The target was a carph-isopro domain-containing protein from Paracoccus.

Target sequence: MTYAHRIIQKFGGVRAAAAACRKAPSTVQGWKDRGSIPDAEKPLVLAAAIRNGIAISRDDFWPIDSTTSEDAA

Starting nanobody (VHH), numbered sequentially along the chain: EVKLVESGGGLVQPGGSLRLSCAASGSSSRILVMGWYRQTPGKQRDLVADIDRDGTTTYGDSVKGRFTISRDNTKNTVYLQMNSLKPEDTAVYYCYGVDYRITQYWGQGTQVTVSS

Modelled complex:
Amino acid sequence: MTYAHRIIQKFGGVRAAAAACRKAPSTVQGWKDRGSIPDAEKPLVLAAAIRNGIAISRDDFWPIDSTTSEDAA
Amino acid sequence: EVKLVESGGGLVQPGGSLRLSCAASGSSSRILVMGWYRQTPGKQRDLVADIDRDGTTTYGDSVKGRFTISRDNTKNTVYLQMNSLKPEDTAVYYCYGVDYRITQYWGQGTQVTVSS
Repeated sequence: MTYAHRIIQKFGGVRAAAAACRKAPSTVQGWKDRGSIPDAEKPLVLAAAIRNGIAISRDDFWPIDSTTSEDAA
Repeated sequence: EVKLVESGGGLVQPGGSLRLSCAASGSSSRILVMGWYRQTPGKQRDLVADIDRDGTTTYGDSVKGRFTISRDNTKNTVYLQMNSLKPEDTAVYYCYGVDYRITQYWGQGTQVTVSS
């Protein structure tokens, strides 16, 4: 399970994550399908988690088996 | 290092108004989301309002229509205009921010007391 999928599940699925992050469901579905969240969106997703009492930290935004940053290069 | 400095708290009558300010210093141009949470003793911290760099706002249900959040990106400052204040608005109000590096920052809190 990718980090993006895991984060989306913590919100309660694509529609719940989209509502919390103020994004279209198709945008969040794209994150789930690719297994990644754009770097520019990660702080906004964390802010949404804080609003909703969801236990997400900075470390949740990286692959489990990798310490390499996934920059939007 | 980023520091959040709050001001504007105090004692006010029910139905009155207050304006809170929070200024971010240091590398503050990197803060994407700024806002306010509040806490009463023995309870969890609750969202009051936040605002992103583009001006998109989120409000807690209990403050919608009474509070307005705004942001001055040139001063890296967030404001909370609180109108029609009620005794249940009494709390410590904490400024918070999230930067590009996904780092959370919290102010030390300012007391707001609404008392007849």

All structures and changes in binding described here were predicted by a computational model, and none was measured.

The first variant introduced p.Asp50Ser/p.Tyr100Arg/p.Ile102Phe into the nanobody. Asp50 in CDR2 had formed a salt bridge with target Arg51. In CDR3, Tyr100 had grazed target Pro43, and Ile102 had rested against target Lys42, Leu46, Arg58 and Phe61. The variant came out far behind in the prediction, and the starting sequence remained the working design. The model found no reliable placement for it. Losing the charge pair was a plausible cause, though a bulky ring at 102 or a new positive charge near this basic surface could have contributed.

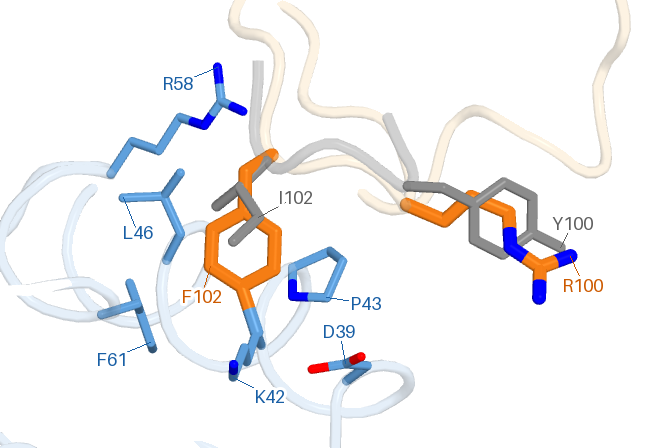
Mutations p.Ile102Phe/p.Tyr100Arg near target Lys42, Pro43, Leu46, Arg58 and Phe61, with old side chains gray, new ones orange and target residues blue. In every panel, a dashed line is a polar contact in that particular model; the text goes by what most predictions agree on, which may be fewer bonds.

In p.Tyr96Phe/p.Asp99Arg, both CDR3 residues had been peripheral, Tyr96 brushing target Ala47 and Asp99 brushing target Pro43. By the model, this variant was less likely to bind, and it was dropped. Its pose was uncertain, but reversing a charge near a basic surface seemed a likelier cost than removing a hydroxyl.

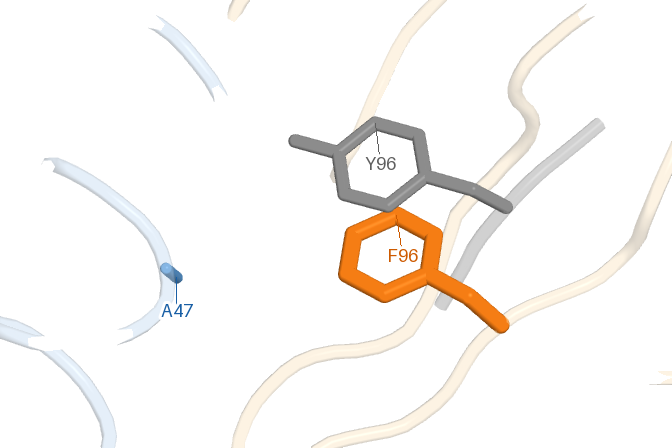
Mutation p.Tyr96Phe beside target Ala47.

The pair p.Asp50Ser/p.Val98Asn changed the partner of target Arg51 and a CDR3 valine that had lain against target Pro43. It was far inferior by the score and was discarded. No dependable complex emerged. The missing carboxylate, a polar amide on a nonpolar patch, or both could have been responsible.

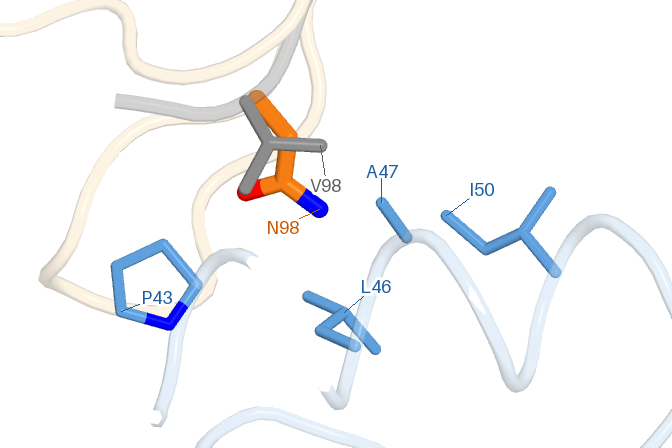
Mutation p.Val98Asn, laid onto the working design's pose, with target Pro43, Leu46, Ala47 and Ile50.

Next came p.Thr57Leu/p.Tyr100Ile. Thr57 in CDR2 had made a backbone hydrogen bond to target Arg22, while Tyr100 had only skimmed target Pro43. The variant came out level in the prediction and was not kept. Leu57 scarcely reached Arg22, but binder Thr56 settled against that arginine, perhaps compensating. Ile100 made only glancing contact with target Asp39, Ala40 and Pro43.

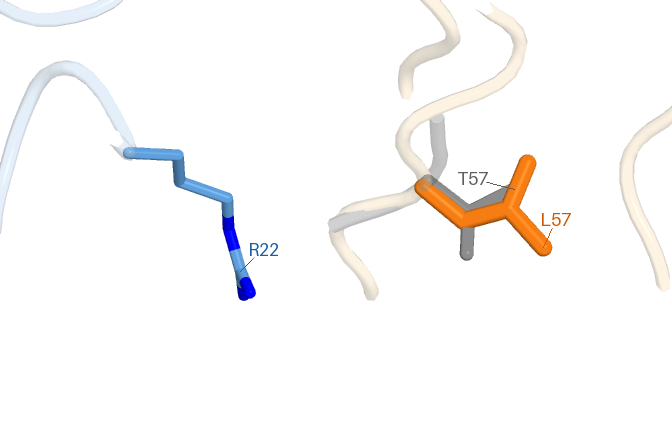
Mutation p.Thr57Leu beside target Arg22.

With p.Ser29Val/p.Thr58Val, the CDR1 serine had lacked a steady partner, whereas Thr58 in CDR2 had hydrogen-bonded to target Arg22 and leaned on target Arg51. The model rated the variant about as likely to bind, and the working design stood. Val29 also lacked a partner, and Val58 lay against both arginines, suggesting that nonpolar contact could replace the hydrogen bond.

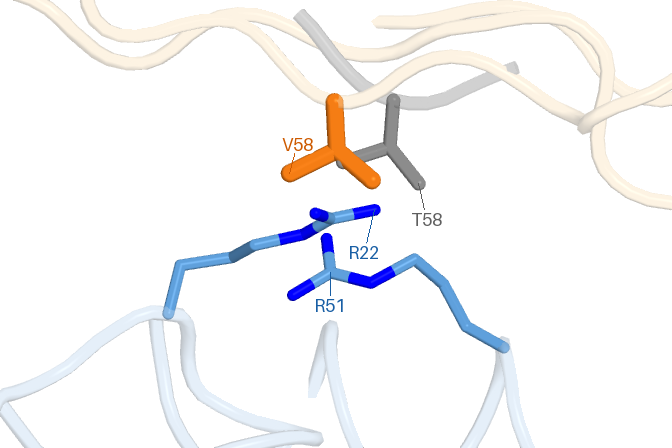
Mutation p.Thr58Val with target Arg22 and Arg51.

The variant p.Thr56Ser/p.Ile102Leu altered a CDR2 threonine at the fringe of target Arg22 and the isoleucine seated among target Lys42, Leu46, Arg58 and Phe61. It was equivalent by the score and was not adopted. Ser56 stayed marginal, while Leu102 traded target Leu46 for Pro43 and kept the other contacts. This patch apparently accepted more than one aliphatic shape.

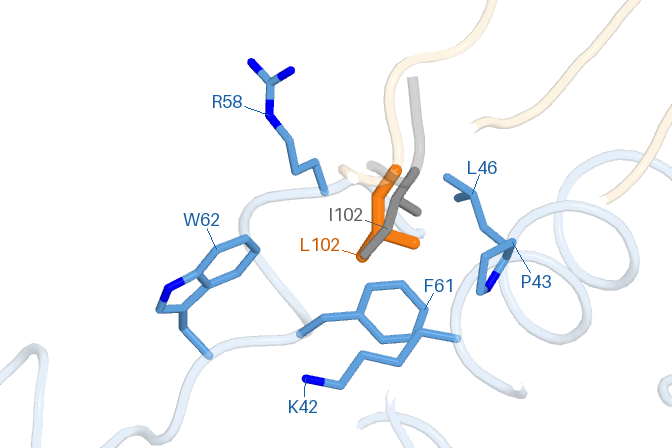
Mutation p.Ile102Leu among target Lys42, Pro43, Leu46, Arg58, Phe61 and Trp62.

Before p.Val98Arg/p.Arg101Gln, Val98 had covered target Pro43, and Arg101, also in CDR3, had just reached target Arg58. The prediction put this variant far behind, and it was rejected. It could not be placed with confidence. A long, charged arginine at 98 probably suited the nonpolar helix face poorly, although its effect was not isolated.

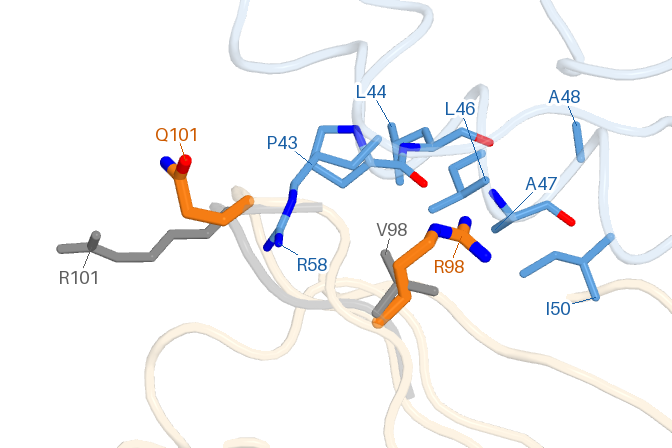
Mutations p.Val98Arg/p.Arg101Gln, laid onto the working design's pose, near target Pro43, Leu46, Ala47, Ile50 and Arg58.

The mutations p.Val98Ile/p.Ile102Val added a carbon to the residue on target Pro43 and removed one from the residue contacting target Lys42, Leu46, Arg58 and Phe61. This variant came out ahead in the prediction and became the working design. Ile98 spanned target Pro43, Leu46 and Ala47. Val102, although smaller, kept its predecessor's partners and added target Pro43 and Trp62. Binder Asp50 lost its close packing with target Arg51 but retained the salt bridge. Together, the mutations probably let CDR3 fit the helical surface more snugly.

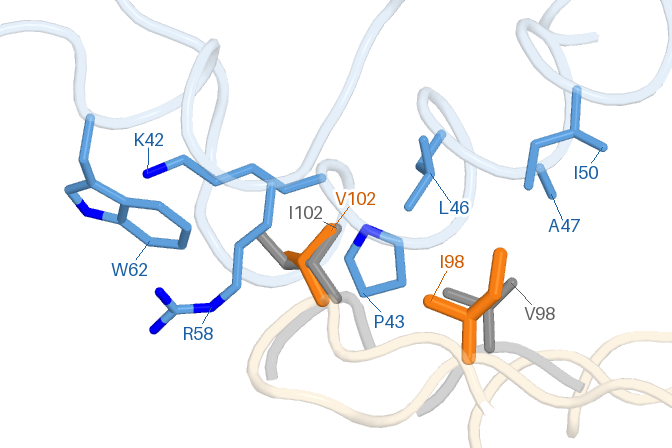
Mutations p.Val98Ile/p.Ile102Val with target Lys42, Pro43, Leu46, Ala47, Arg58 and Trp62.

In p.Leu32Ser/p.Thr103Tyr, Leu32 of CDR1 had rested on target Pro43, and Thr103 of CDR3 by then only grazed target Arg58. Superior by the score, the variant was carried forward. Ser32 still contacted Pro43 and Tyr103 lay against Arg58, while binder Gln104 lost a contact with target Leu46. An aromatic ring offers arginine a broad surface, which may have explained the gain, but neither mutation was tested alone.

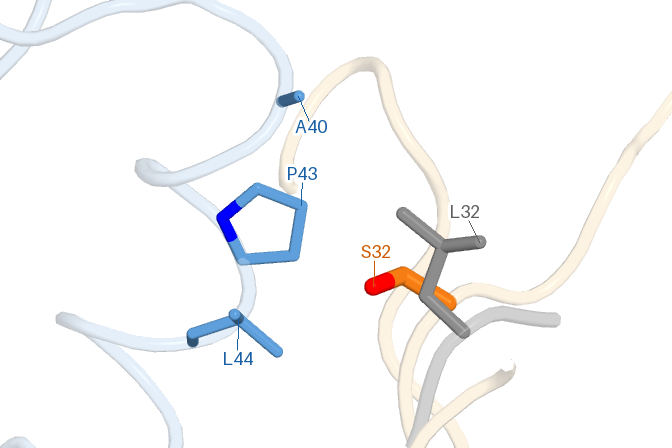
Mutation p.Leu32Ser with target Ala40, Pro43 and Leu44.

The set p.Thr57Val/p.Ile98Phe/p.Tyr103Asp replaced the backbone hydrogen-bond partner of target Arg22, the isoleucine across target Pro43, Leu46 and Ala47, and the ring on target Arg58. By the model it was much less likely to bind, and it was set aside. No trustworthy pose was obtained. Phenylalanine may have crowded the helix, and aspartate, despite complementing the charge of Arg58, gave up the aromatic surface.

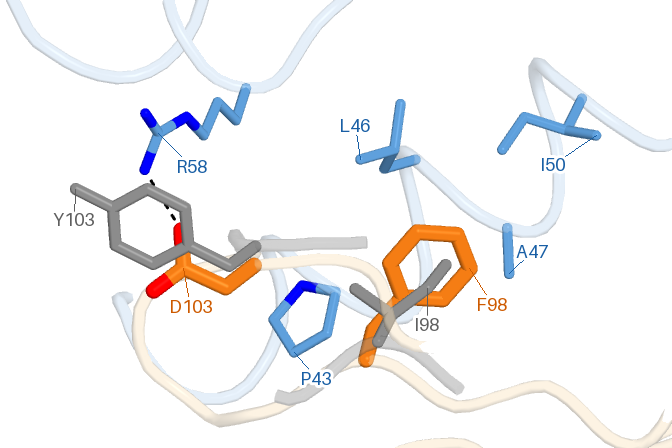
Mutations p.Ile98Phe/p.Tyr103Asp with target Pro43, Leu46, Ala47, Ile50 and Arg58.

Then came p.Asp50Gln/p.Thr58Gln/p.Gln104Phe. Asp50 had paired with target Arg51, Thr58 had leaned on the same arginine, and Gln104 in CDR3 had contacted target Ile50. The result was far inferior by the score and was not retained. Gln50 hydrogen-bonded to Arg51, Gln58 bonded to both target Arg22 and Arg51, and Phe104 stayed on Ile50. However, binder Val33 shifted from target Ala47 toward Pro43, and binder Thr57 lost its bond to Arg22. Neutral hydrogen bonds seemed a poor substitute for the salt bridge, though these shifts could also have mattered.

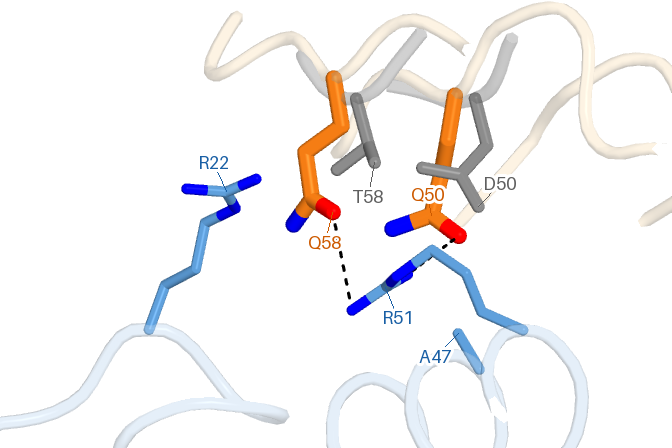
Mutations p.Asp50Gln/p.Thr58Gln with target Arg22, Ala47 and Arg51.

For p.Arg30Ile/p.Thr56Asp/p.Thr58Val, Arg30 in CDR1 had made no lasting contact, Thr56 had brushed target Arg22, and Thr58 had rested on target Arg51. The model found this variant more likely to bind, making it the working design. Asp56 formed a salt bridge with Arg22, Val58 contacted both arginines, and Ile30 remained unengaged. Since p.Thr58Val had appeared in a neutral variant earlier, the new charge pair was the most plausible contributor, though it was not isolated.

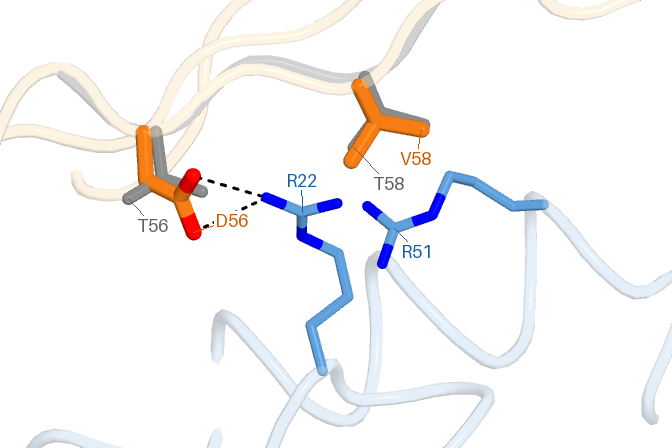
Mutations p.Thr56Asp/p.Thr58Val with target Arg22 and Arg51.

The variant p.Asp99Val/p.Gln104Ile put branched hydrophobic residues where Asp99 had skimmed target Pro43 and Gln104 had lain on target Ile50. It came out behind in the prediction and was dropped. Val99 remained peripheral and Ile104 hardly reached Ile50, although binder Tyr100 gained contact with target Asp39. Looser packing at 104 or the lost negative charge may have been the cost.

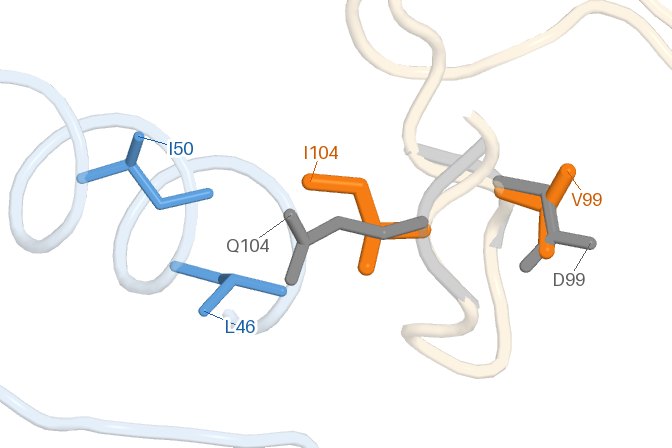
Mutations p.Asp99Val/p.Gln104Ile with target Leu46 and Ile50.

In p.Ile98Leu/p.Gln104Trp, the isoleucine had covered target Pro43, Leu46 and Ala47, and the glutamine had met target Ile50. This variant was much inferior by the score, leaving the working design unchanged. Both new residues kept those partners, but in CDR2 Asp56 lost its salt bridge to target Arg22, and Val58 lost contact with the same arginine. The reshaped CDR3 may have tilted the nanobody enough to disturb another loop.

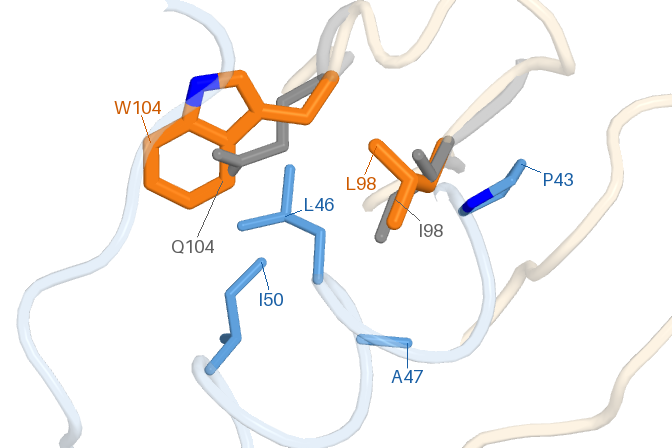
Mutations p.Ile98Leu/p.Gln104Trp with target Pro43, Leu46, Ala47 and Ile50.

The combination p.Ser32Leu/p.Asp50Val/p.Ile98Glu changed the serine on target Pro43, the aspartate paired with target Arg51 and the isoleucine over target Pro43, Leu46 and Ala47. It fell far behind in the prediction and was discarded. The model settled on no convincing arrangement. Leu32 had been tolerated earlier, so the likelier causes were the lost salt bridge and a carboxylate on the nonpolar patch.

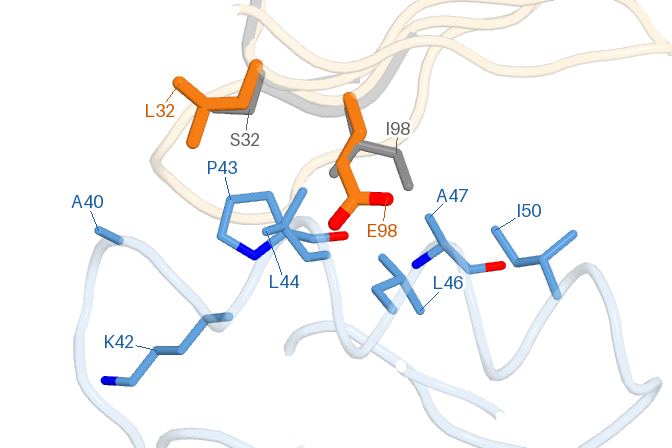
Mutations p.Ser32Leu/p.Ile98Glu, laid onto the working design's pose, near target Pro43, Leu44, Leu46 and Ala47.

Before p.Val33Thr/p.Arg53Met, Val33 in CDR1 had nestled against target Pro43, Leu44 and Ala47, and Arg53 in CDR2 had grazed target Ala40. The variant was less likely to bind, by the model, and was not kept. Thr33 retained only Ala47, and Met53 had no stable partner. Exchanging a methyl for a hydroxyl probably weakened the fit to this hydrophobic stretch.

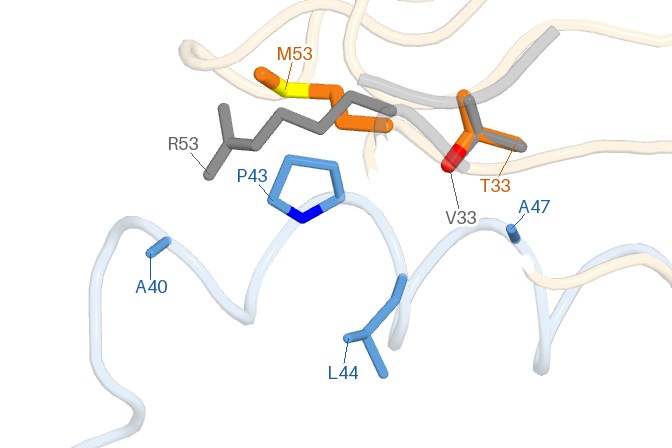
Mutations p.Val33Thr/p.Arg53Met with target Ala40, Pro43, Leu44 and Ala47.

The pair p.Tyr96Phe/p.Asp99Glu changed residues that had lightly touched target Ala47 and Pro43, respectively. It was about equal by the score and was not adopted. Phe96 made no steady contact, Glu99 stayed marginal, and binder Gln104 lost its packing against target Ile50. Compared with the earlier p.Tyr96Phe/p.Asp99Arg, albeit on a different background, this suggested that negative charge at 99 was useful.

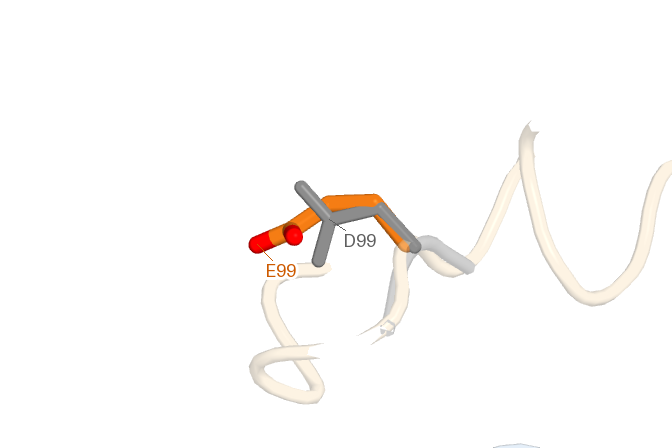
Mutation p.Asp99Glu, with no target residue close enough to be drawn.

The best design overall carried p.Arg30Ile/p.Leu32Ser/p.Thr56Asp/p.Thr58Val/p.Val98Ile/p.Ile102Val/p.Thr103Tyr. It came out far ahead of the start in the prediction, with a confidently modelled interface.

Final sequence: EVKLVESGGGLVQPGGSLRLSCAASGSSSIISVMGWYRQTPGKQRDLVADIDRDGDTVYGDSVKGRFTISRDNTKNTVYLQMNSLKPEDTAVYYCYGIDYRVYQYWGQGTQVTVSS

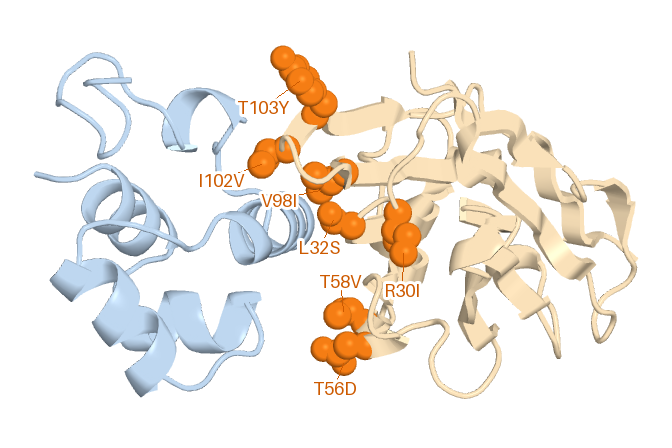
The whole final complex, with the target pale blue, the binder pale orange and side chains that differ from the start as orange spheres.

The predictions favored compact aliphatic side chains against the target's helices: binder Val33 on Pro43, Leu44 and Ala47, binder Ile98 on Pro43, Leu46 and Ala47, and binder Val102 reaching Phe61 and Trp62. Around this core, they favored partners for the target's arginines, with acidic Asp50 on Arg51, acidic Asp56 on Arg22, Val58 against both, and aromatic Tyr103 on Arg58. Framework Tyr37 and Leu47, never varied, supported the contact at target Ile50 and Arg51.

The changes to avoid, inferred from mutations made in combination, were removing Asp50, placing polar, charged or aromatic residues at 98, making 33 polar, giving up the acid at 99, and replacing Gln104 with a bulky hydrophobic residue.